Interviewer: The target is 3-hydroxyacyl-[acyl-carrier-protein] dehydratase from Dyadobacter, with the sequence: MFLNSLYTVRSIDQEEGVIMAEIRLDASHPIYRGHFPGMPVTPGVIQLEIVKEIMQQHLGRKLRLKNMRTCKFLQILNPEETPVVNIGIKFTDGEFLEVMSSGSFKETVYFKAQSSYA

The starting minibinder is: EEFEEGVLYVPYYPKDGKPVPVFALRQTEKGWTIIDVNKKATEEARKQAKKELELFAELFDLELV

The two are predicted to dock like this:
């Protein structure tokens, strides 16, 4: 779990089917030594894991990836340059949890994904 | 740059520019298959992308076939 280790949630707004979370990354986290010496990079898979963790906290249940419908890593997320990221989530909790997610700051979008969870 | 539905692209991260796909993970009935989508990638880029792929499999419990 990366919550309160790699990142903290600075603020969170929620409406029916929508979550908007502002997170802060910790550039001193050990993950950044392996990714990469001299140039910290937040791995795309970790960005997706953050979305899953936020959803698990919101729903109060464990989620398992059912399908990855689309996933795009658009820009490199360097926690020293961009420590604050806005996580946008739109979801529908039916037979499977359907999630549309993105991470951005100002005009820059770092990832977009459409996924489903059981 | 074409993104296929149902496919998870696994990149490496160049010092300048954007993430660059190296592998794709495609879900099948038996699990996730690994497809090499960047045959021109350097050995170092492939090594980095393999680390990303292993992390994907670990965090999302992917069965690699």
């Amino acid at each position: 779990m990366f919550l309160n280790s790699l990142y903290t949630v600075r603020s969170i707004d929620q409406e029916e089917g929508v979550i908007m979370a502002e997170i802060r990354l910790d550039a001193s986290h050990p993950i950044y030594r392996g990714h990469f010496p001299g140039m910290p990079v937040t791995p795309g898979v970790i960005q997706l894991e953050i979305v899953k963790e936020i959803m698990q906290q919101h729903l109060g249940r464990k989620l398992r990836l059912k399908n990855m419908r689309t996933c795009k890593f658009l820009q490199i997320l360097n926690p020293e340059e961009t420590p604050v990221v806005n996580i946008g989530i739109k979801f529908t909790d039916g037979e499977f949890l359907e999630v549309m997610s993105s991470g951005s700051f100002k005009e820059t979008v770092y990832f977009k994904a459409q996924s489903s969870y059981a | 740059e074409e993104f296929e539905e149902g496919v998870l692209y696994v990149p490496y991260y160049p010092k300048d520019g954007k993430p660059v796909p190296v592998f794709a993970l495609r879900q099948t009935e038996k699990g996730w298959t690994i497809i090499d989508v960047n045959k021109k990638a350097t050995e170092e880029a492939r090594k980095q992308a393999k680390k990303e792929l292993e992390l994907f499999a670990e965090l999302f419990d992917l069965e690699l076939v």

Designer: All the structures and binding effects we discuss are computed predictions, not measurements.

Interviewer: In the binder's loop, K15 touches target M39, K18 touches target Q75, and P19 lies against target F73, Q75 and I76. Do K15V, K18R and P19V together compromise recognition of the target?

Designer: Yes, predicted recognition is compromised, so the starting design remains the incumbent. V19 loses target I76, while V15 and R18 only graze the target. A looser fit along this loop is the likely cause, though no single substitution can be blamed.

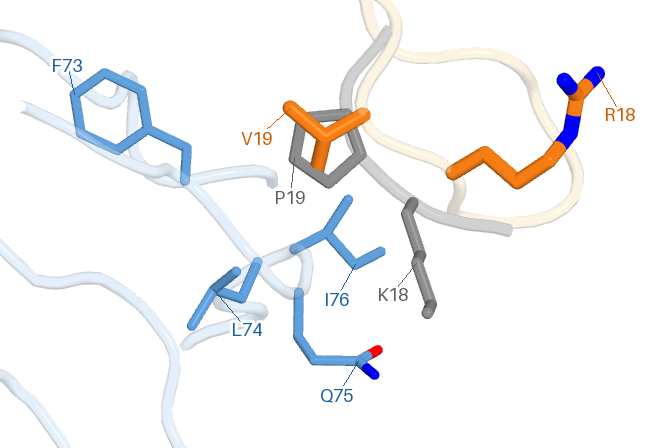
Binder P19V and K18R beside target F73, Q75 and I76, with old side chains gray, new ones orange and target residues blue. Only one of the repeated predictions is pictured each time, with dashes for its possible hydrogen bonds; the description keeps to bonds found in a majority of the models.

Interviewer: Binder Y13 contacts target F36, V41, P43 and I76 and hydrogen-bonds to the G44 backbone. Binder L59 and F60 between them cover target F2, V45, L48, E49, K52 and L65. With Y13M, L59S and F60A, would you call the result stronger or weaker?

Designer: Much weaker, by prediction, and the incumbent stays. The candidate has no reliable bound arrangement. Removing two aromatic rings and a leucine probably strips away too much hydrophobic surface.

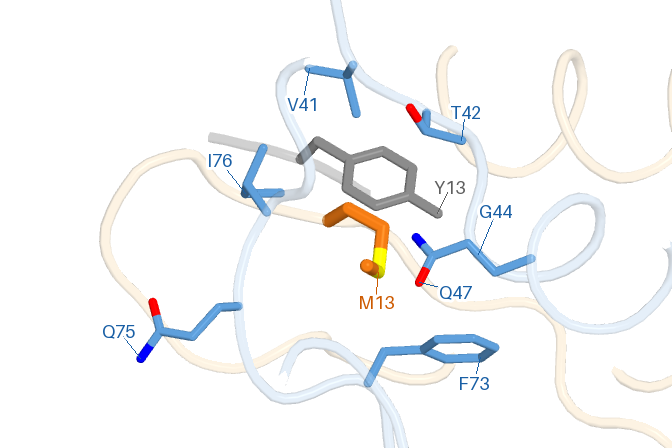
Binder Y13M near target V41, G44, F73 and I76.

Interviewer: Binder G17 grazes target I76, K18 meets target Q75, and the helix residue F60 sits among target V45, L48, E49, K52 and L65. Suppose G17M, K18R and F60W are introduced. What happens to binding?

Designer: It is expected to weaken greatly, so none is kept. W60 reaches target Y117 but loses V45 and E49, and binder L59 loses its backbone hydrogen bond to target K52. M17 and R18 make only glancing contacts. Tryptophan may be too bulky to sit as phenylalanine does.

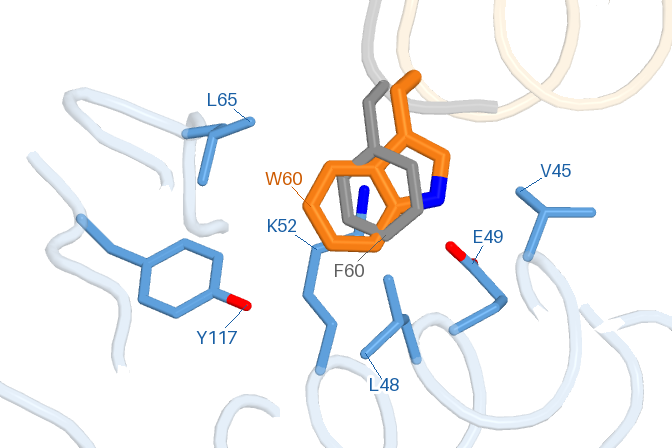
Binder F60W among target V45, L48, E49, K52, L65 and Y117.

Interviewer: Binder E5 rests against target R69, P14 brushes target M39 and I76, and L62 brushes target L65. Characterise the binding outcome of the loop substitutions E5D, P14L and L62W.

Designer: Severely impaired binding is predicted, and the incumbent holds. The candidate cannot be placed with confidence, so contacts offer no explanation. A shorter acid, a loop freed from proline or an oversized ring could each contribute.

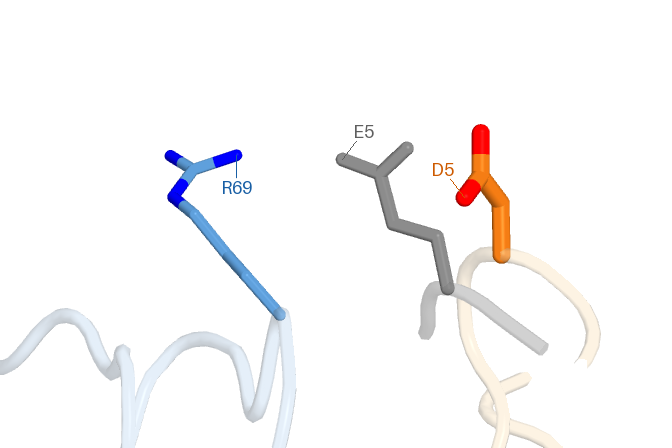
Binder E5D beside target R69, with the variant laid onto the earlier design's pose.

Interviewer: Binder F3, in a loop, lies against target K72, and F56, on the helix, meets target V45, L48 and F73. Suppose F3Y and F56W are present. Does this become a poorer binder?

Designer: No, it is predicted to be a better one, and it becomes the incumbent. Y3 keeps target K72, while W56 holds its three neighbours and adds target M68. Binder E52 trades its hydrogen bond with target H35 for bonds to the G44 and V45 backbone, although binder P11 and L55 lose some packing. The larger ring plausibly fills the hydrophobic patch better, but its effect cannot be separated from that of F3Y.

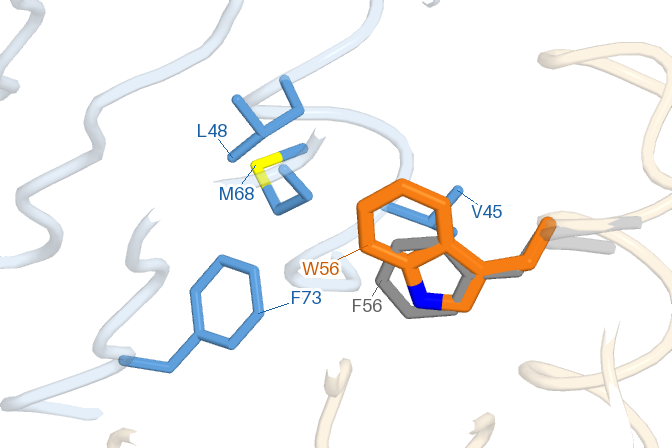
Binder F56W among target V45, L48, M68 and F73.

Interviewer: On the binder's helix, Q48 touches target F36, K51 has no steady partner, and E52 lies against target P43 and V45 while making those backbone bonds. If Q48E, K51Y and E52N are made, is the result stronger or weaker?

Designer: Weaker in the prediction, so they are dropped. N52 only skims target P43 and V45, E48 shifts to target H35, and Y51 finds no partner. Shorter, uncharged asparagine probably cannot replace glutamate's bonds to the target backbone.

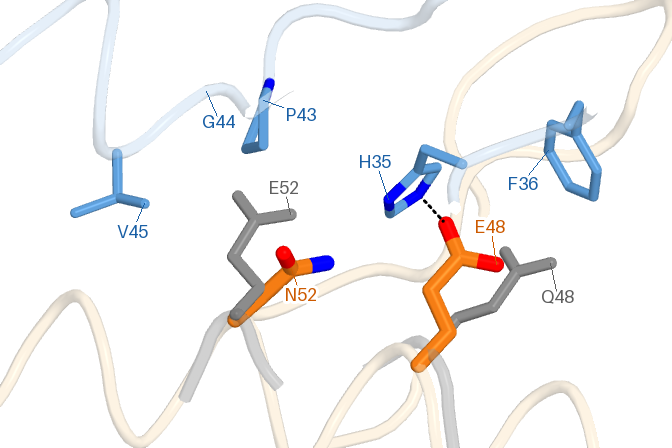
Binder E52N and Q48E near target H35, F36, P43, G44 and V45.

Interviewer: Binder K15 touches target M39, while L59 contacts target F2 and E49 and bonds through its backbone to target K52. Do K15R and L59Q compromise recognition?

Designer: Yes, modelled recognition suffers, and the incumbent stays. R15 keeps target M39. Q59 keeps target F2 and the backbone bond but exchanges E49 for V45. A polar amide may suit that spot poorly, though such modest contact changes leave the cause uncertain.

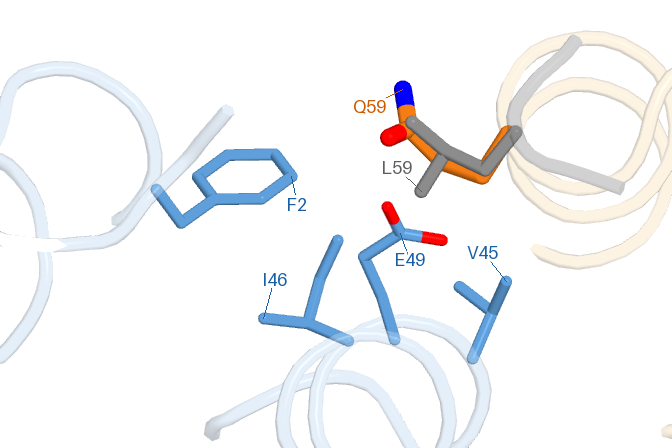
Binder L59Q near target F2, V45, I46 and E49.

Interviewer: Binder G6 now shares a backbone hydrogen bond with target M68, P19 covers target F73, Q75 and I76, and W56 spans target V45, L48, M68 and F73. Suppose G6I, P19I and W56F are introduced. What happens?

Designer: Predicted binding falls sharply, and the candidate is set aside. I6 touches target N67 and M68 without the backbone bond, and F56 retains only target V45. I19 keeps proline's partners, so suspicion falls on the other two substitutions. Branched isoleucine may obstruct the close backbone approach that glycine allows.

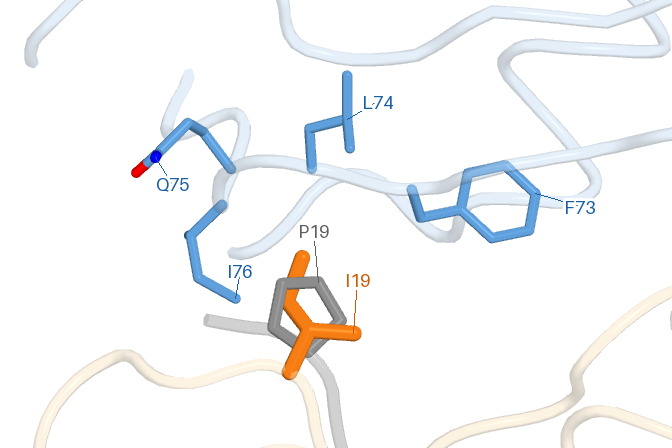
Binder P19I beside target F73, L74, Q75 and I76.

Interviewer: Binder Q27, on the second strand, hydrogen-bonds to the backbone of target K66, and F60 occupies the pocket around target L48 and L65. Characterise the outcome of Q27G with F60L.

Designer: Greatly impaired binding is expected, leaving the incumbent in place. G27 has no lasting contact, L60 reaches only target V45, and binder E52 loses its bonds to the target backbone. Losing a polar anchor while underfilling the pocket probably unsettles the helix.

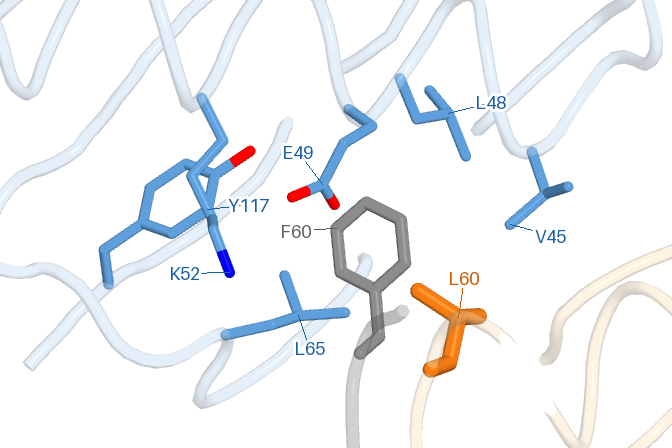
Binder F60L among target V45, L48, E49, K52 and L65.

Interviewer: Binder K15 rests on target M39, and K51 has no regular contact. Suppose K15P and K51E are present. Is this a poorer binder?

Designer: No, it is predicted to be about as good, and the incumbent is retained. P15 still meets target M39, and E51 just brushes target G34. Neither lysine's charge appears essential.

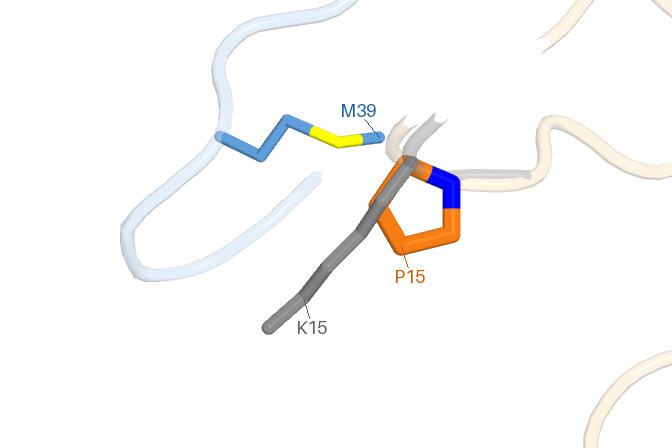
Binder K15P beside target M39.

Interviewer: Binder E52 bonds to the backbone of target G44 and V45, and L59 engages target F2, E49 and K52. Do E52R and L59P compromise recognition?

Designer: Yes, severely, according to the prediction, and neither is kept. No dependable bound structure emerges. Arginine reverses the charge of a hydrogen-bond acceptor, and proline tends to disrupt helices, so either could be responsible.

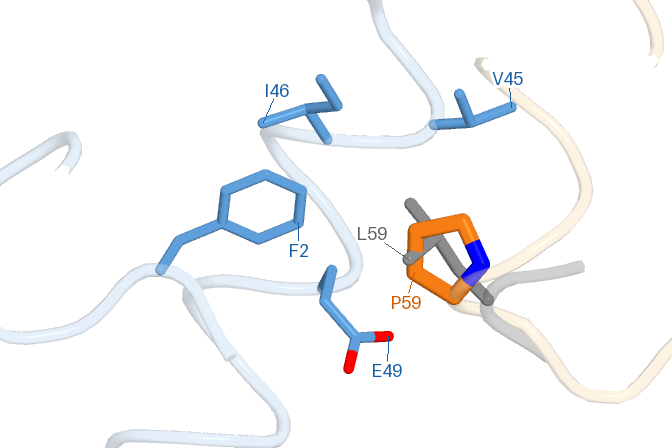
Binder L59P near target F2, V45, I46 and E49.

Interviewer: In the incumbent, E5 forms a salt bridge with target R69, K51 lacks a steady partner, and L62 grazes target L65. With E5D, K51F and L62E, would you call it stronger or weaker?

Designer: Far weaker, as computed, so the incumbent stands. D5 loses the salt bridge and only skims target N67, M68 and R69. F51 gains target H35 and E62 brushes target R64 and L65, but binder E52 loses target V45 and W56 loses target L48. Aspartate may be too short to hold the arginine, though the other substitutions could also matter.

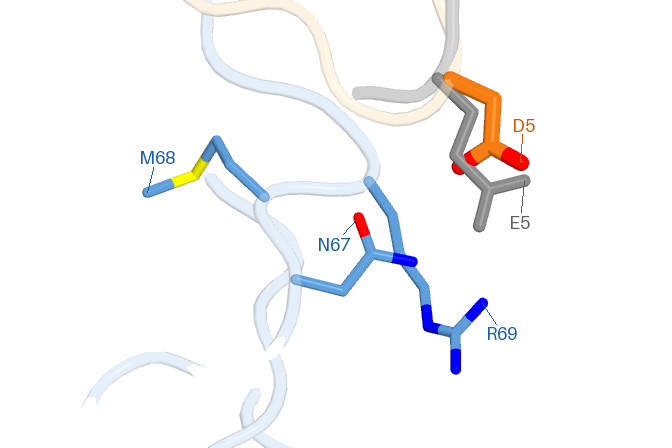
Binder E5D beside target N67, M68 and R69.

Interviewer: Binder E4 lightly touches target R69, Y9 lightly touches target F73, and F60 contacts target V45, L48, E49, K52 and L65. Suppose E4Q, Y9F and F60M are introduced. What happens to binding?

Designer: It is predicted to weaken greatly, and the candidate is dropped. Q4 still grazes target R69, F9 has no steady contact, and M60 loses target K52. Binder E52 again loses its bonds to the target backbone. Flexible methionine may seat the helix less firmly than a rigid phenyl ring.

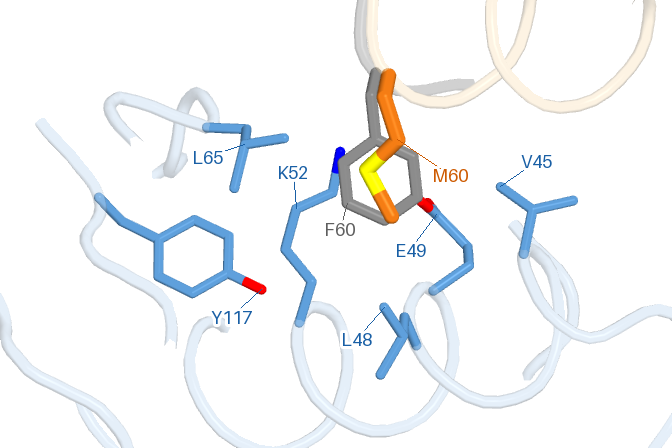
Binder F60M among target V45, L48, E49, K52 and L65.

Interviewer: Binder K51 has no fixed partner, while L59 meets target F2 and E49 and bonds to target K52. Characterise the outcome of K51E with L59K.

Designer: Essentially unchanged binding is predicted, so the incumbent stays. E51 has no partner either, and K59 preserves leucine's contacts, although binder L8 loses target M68. Lysine's long hydrocarbon stem probably stands in for leucine, and its charge may suit target E49, which glutamine fails to retain.

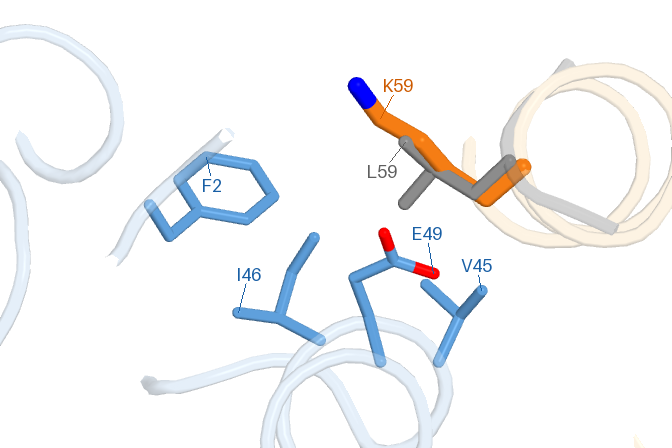
Binder L59K near target F2, V45, I46 and E49.

Interviewer: Binder K18 touches target Q75, and P19 lies on target F73, Q75 and I76. Suppose K18R and P19L are present. Does this become a poorer binder?

Designer: No, its predicted binding is comparable, and the incumbent remains. R18 merely grazes target I76, but L19 keeps all of proline's partners. This suggests that the K18 contact is dispensable and that position 19 accepts another hydrophobic residue able to span the patch.

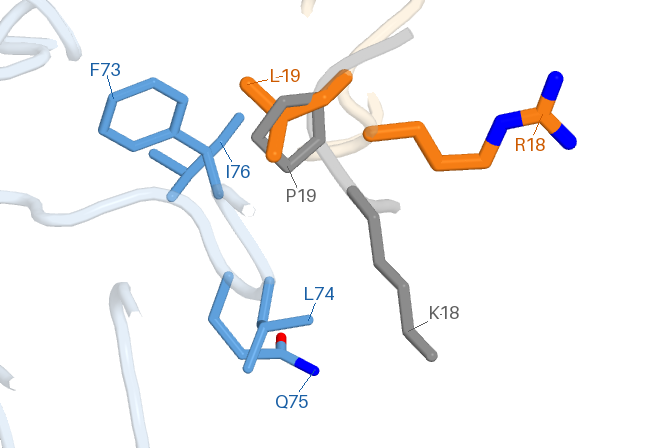
Binder P19L and K18R beside target F73, Q75 and I76.

Interviewer: Binder L8, on the first strand, contacts target M68 and C71, P19 covers target F73, Q75 and I76, and D61, just past the helix, has no steady contact. Do L8I, P19I and D61E compromise recognition?

Designer: No, predicted recognition improves, and this candidate becomes the incumbent. E61 forms a salt bridge with target K62, and I19 keeps proline's partners. I8 holds target M68 but gives up C71, which binder W56 now reaches. Glutamate's extra reach is a plausible source of the gain, but none of the three is tried alone.

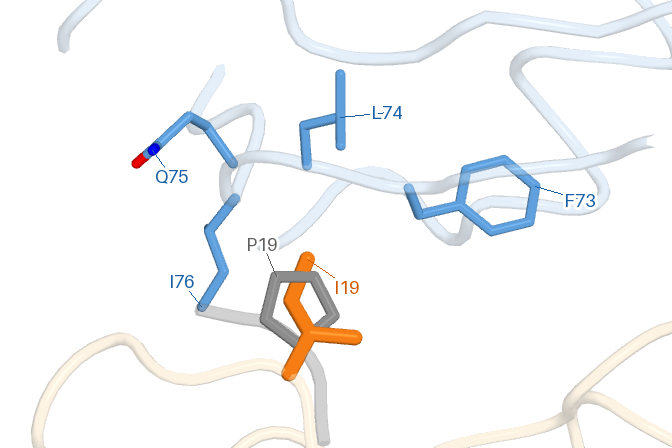
Binder P19I against target F73, L74, Q75 and I76.

Interviewer: Which design is best overall?

Designer: That one, with far better predicted binding than the start and a confidently modelled interface. It carries F3Y, L8I, P19I, F56W and D61E: EEYEEGVIYVPYYPKDGKIVPVFALRQTEKGWTIIDVNKKATEEARKQAKKELELWAELFELELV

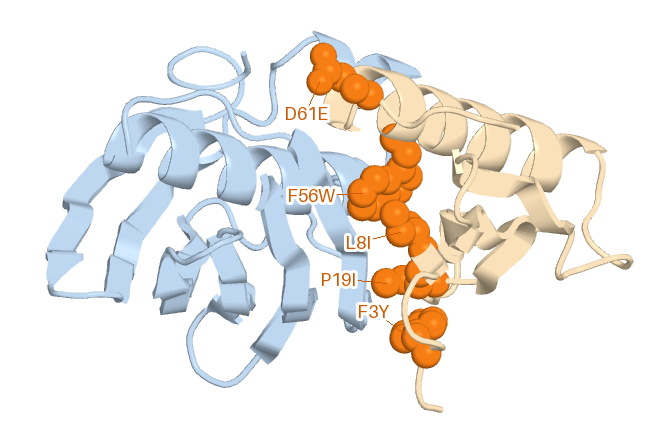
The final complex, with the target pale blue, the binder pale orange and side chains that differ from the start as orange spheres.

Interviewer: What does this target want from a binder?

Designer: The predictions favor a helix bearing two aromatic residues: tryptophan at 56 against target V45, L48, M68, C71 and F73, and phenylalanine at 60 against target V45, L48, E49, K52 and L65. Beside them, binder Y13 covers target F36, V41 and I76, while position 19 suits proline, leucine or isoleucine spanning target F73, Q75 and I76. Binder position 59 accepts leucine or lysine.

They also favor glutamates at binder 5 and 61, pairing with target R69 and K62, and at 52, bonding to the backbone of target G44 and V45. Binder G6 and Q27 secure the backbone of a target strand, while binder positions 15 and 51 allow some variety.

Because the substitutions come in groups, the warnings are inferences: avoid replacing binder F60, shortening E5 or E52, reversing the charge at 52, adding bulk at G6, or putting proline in the helix.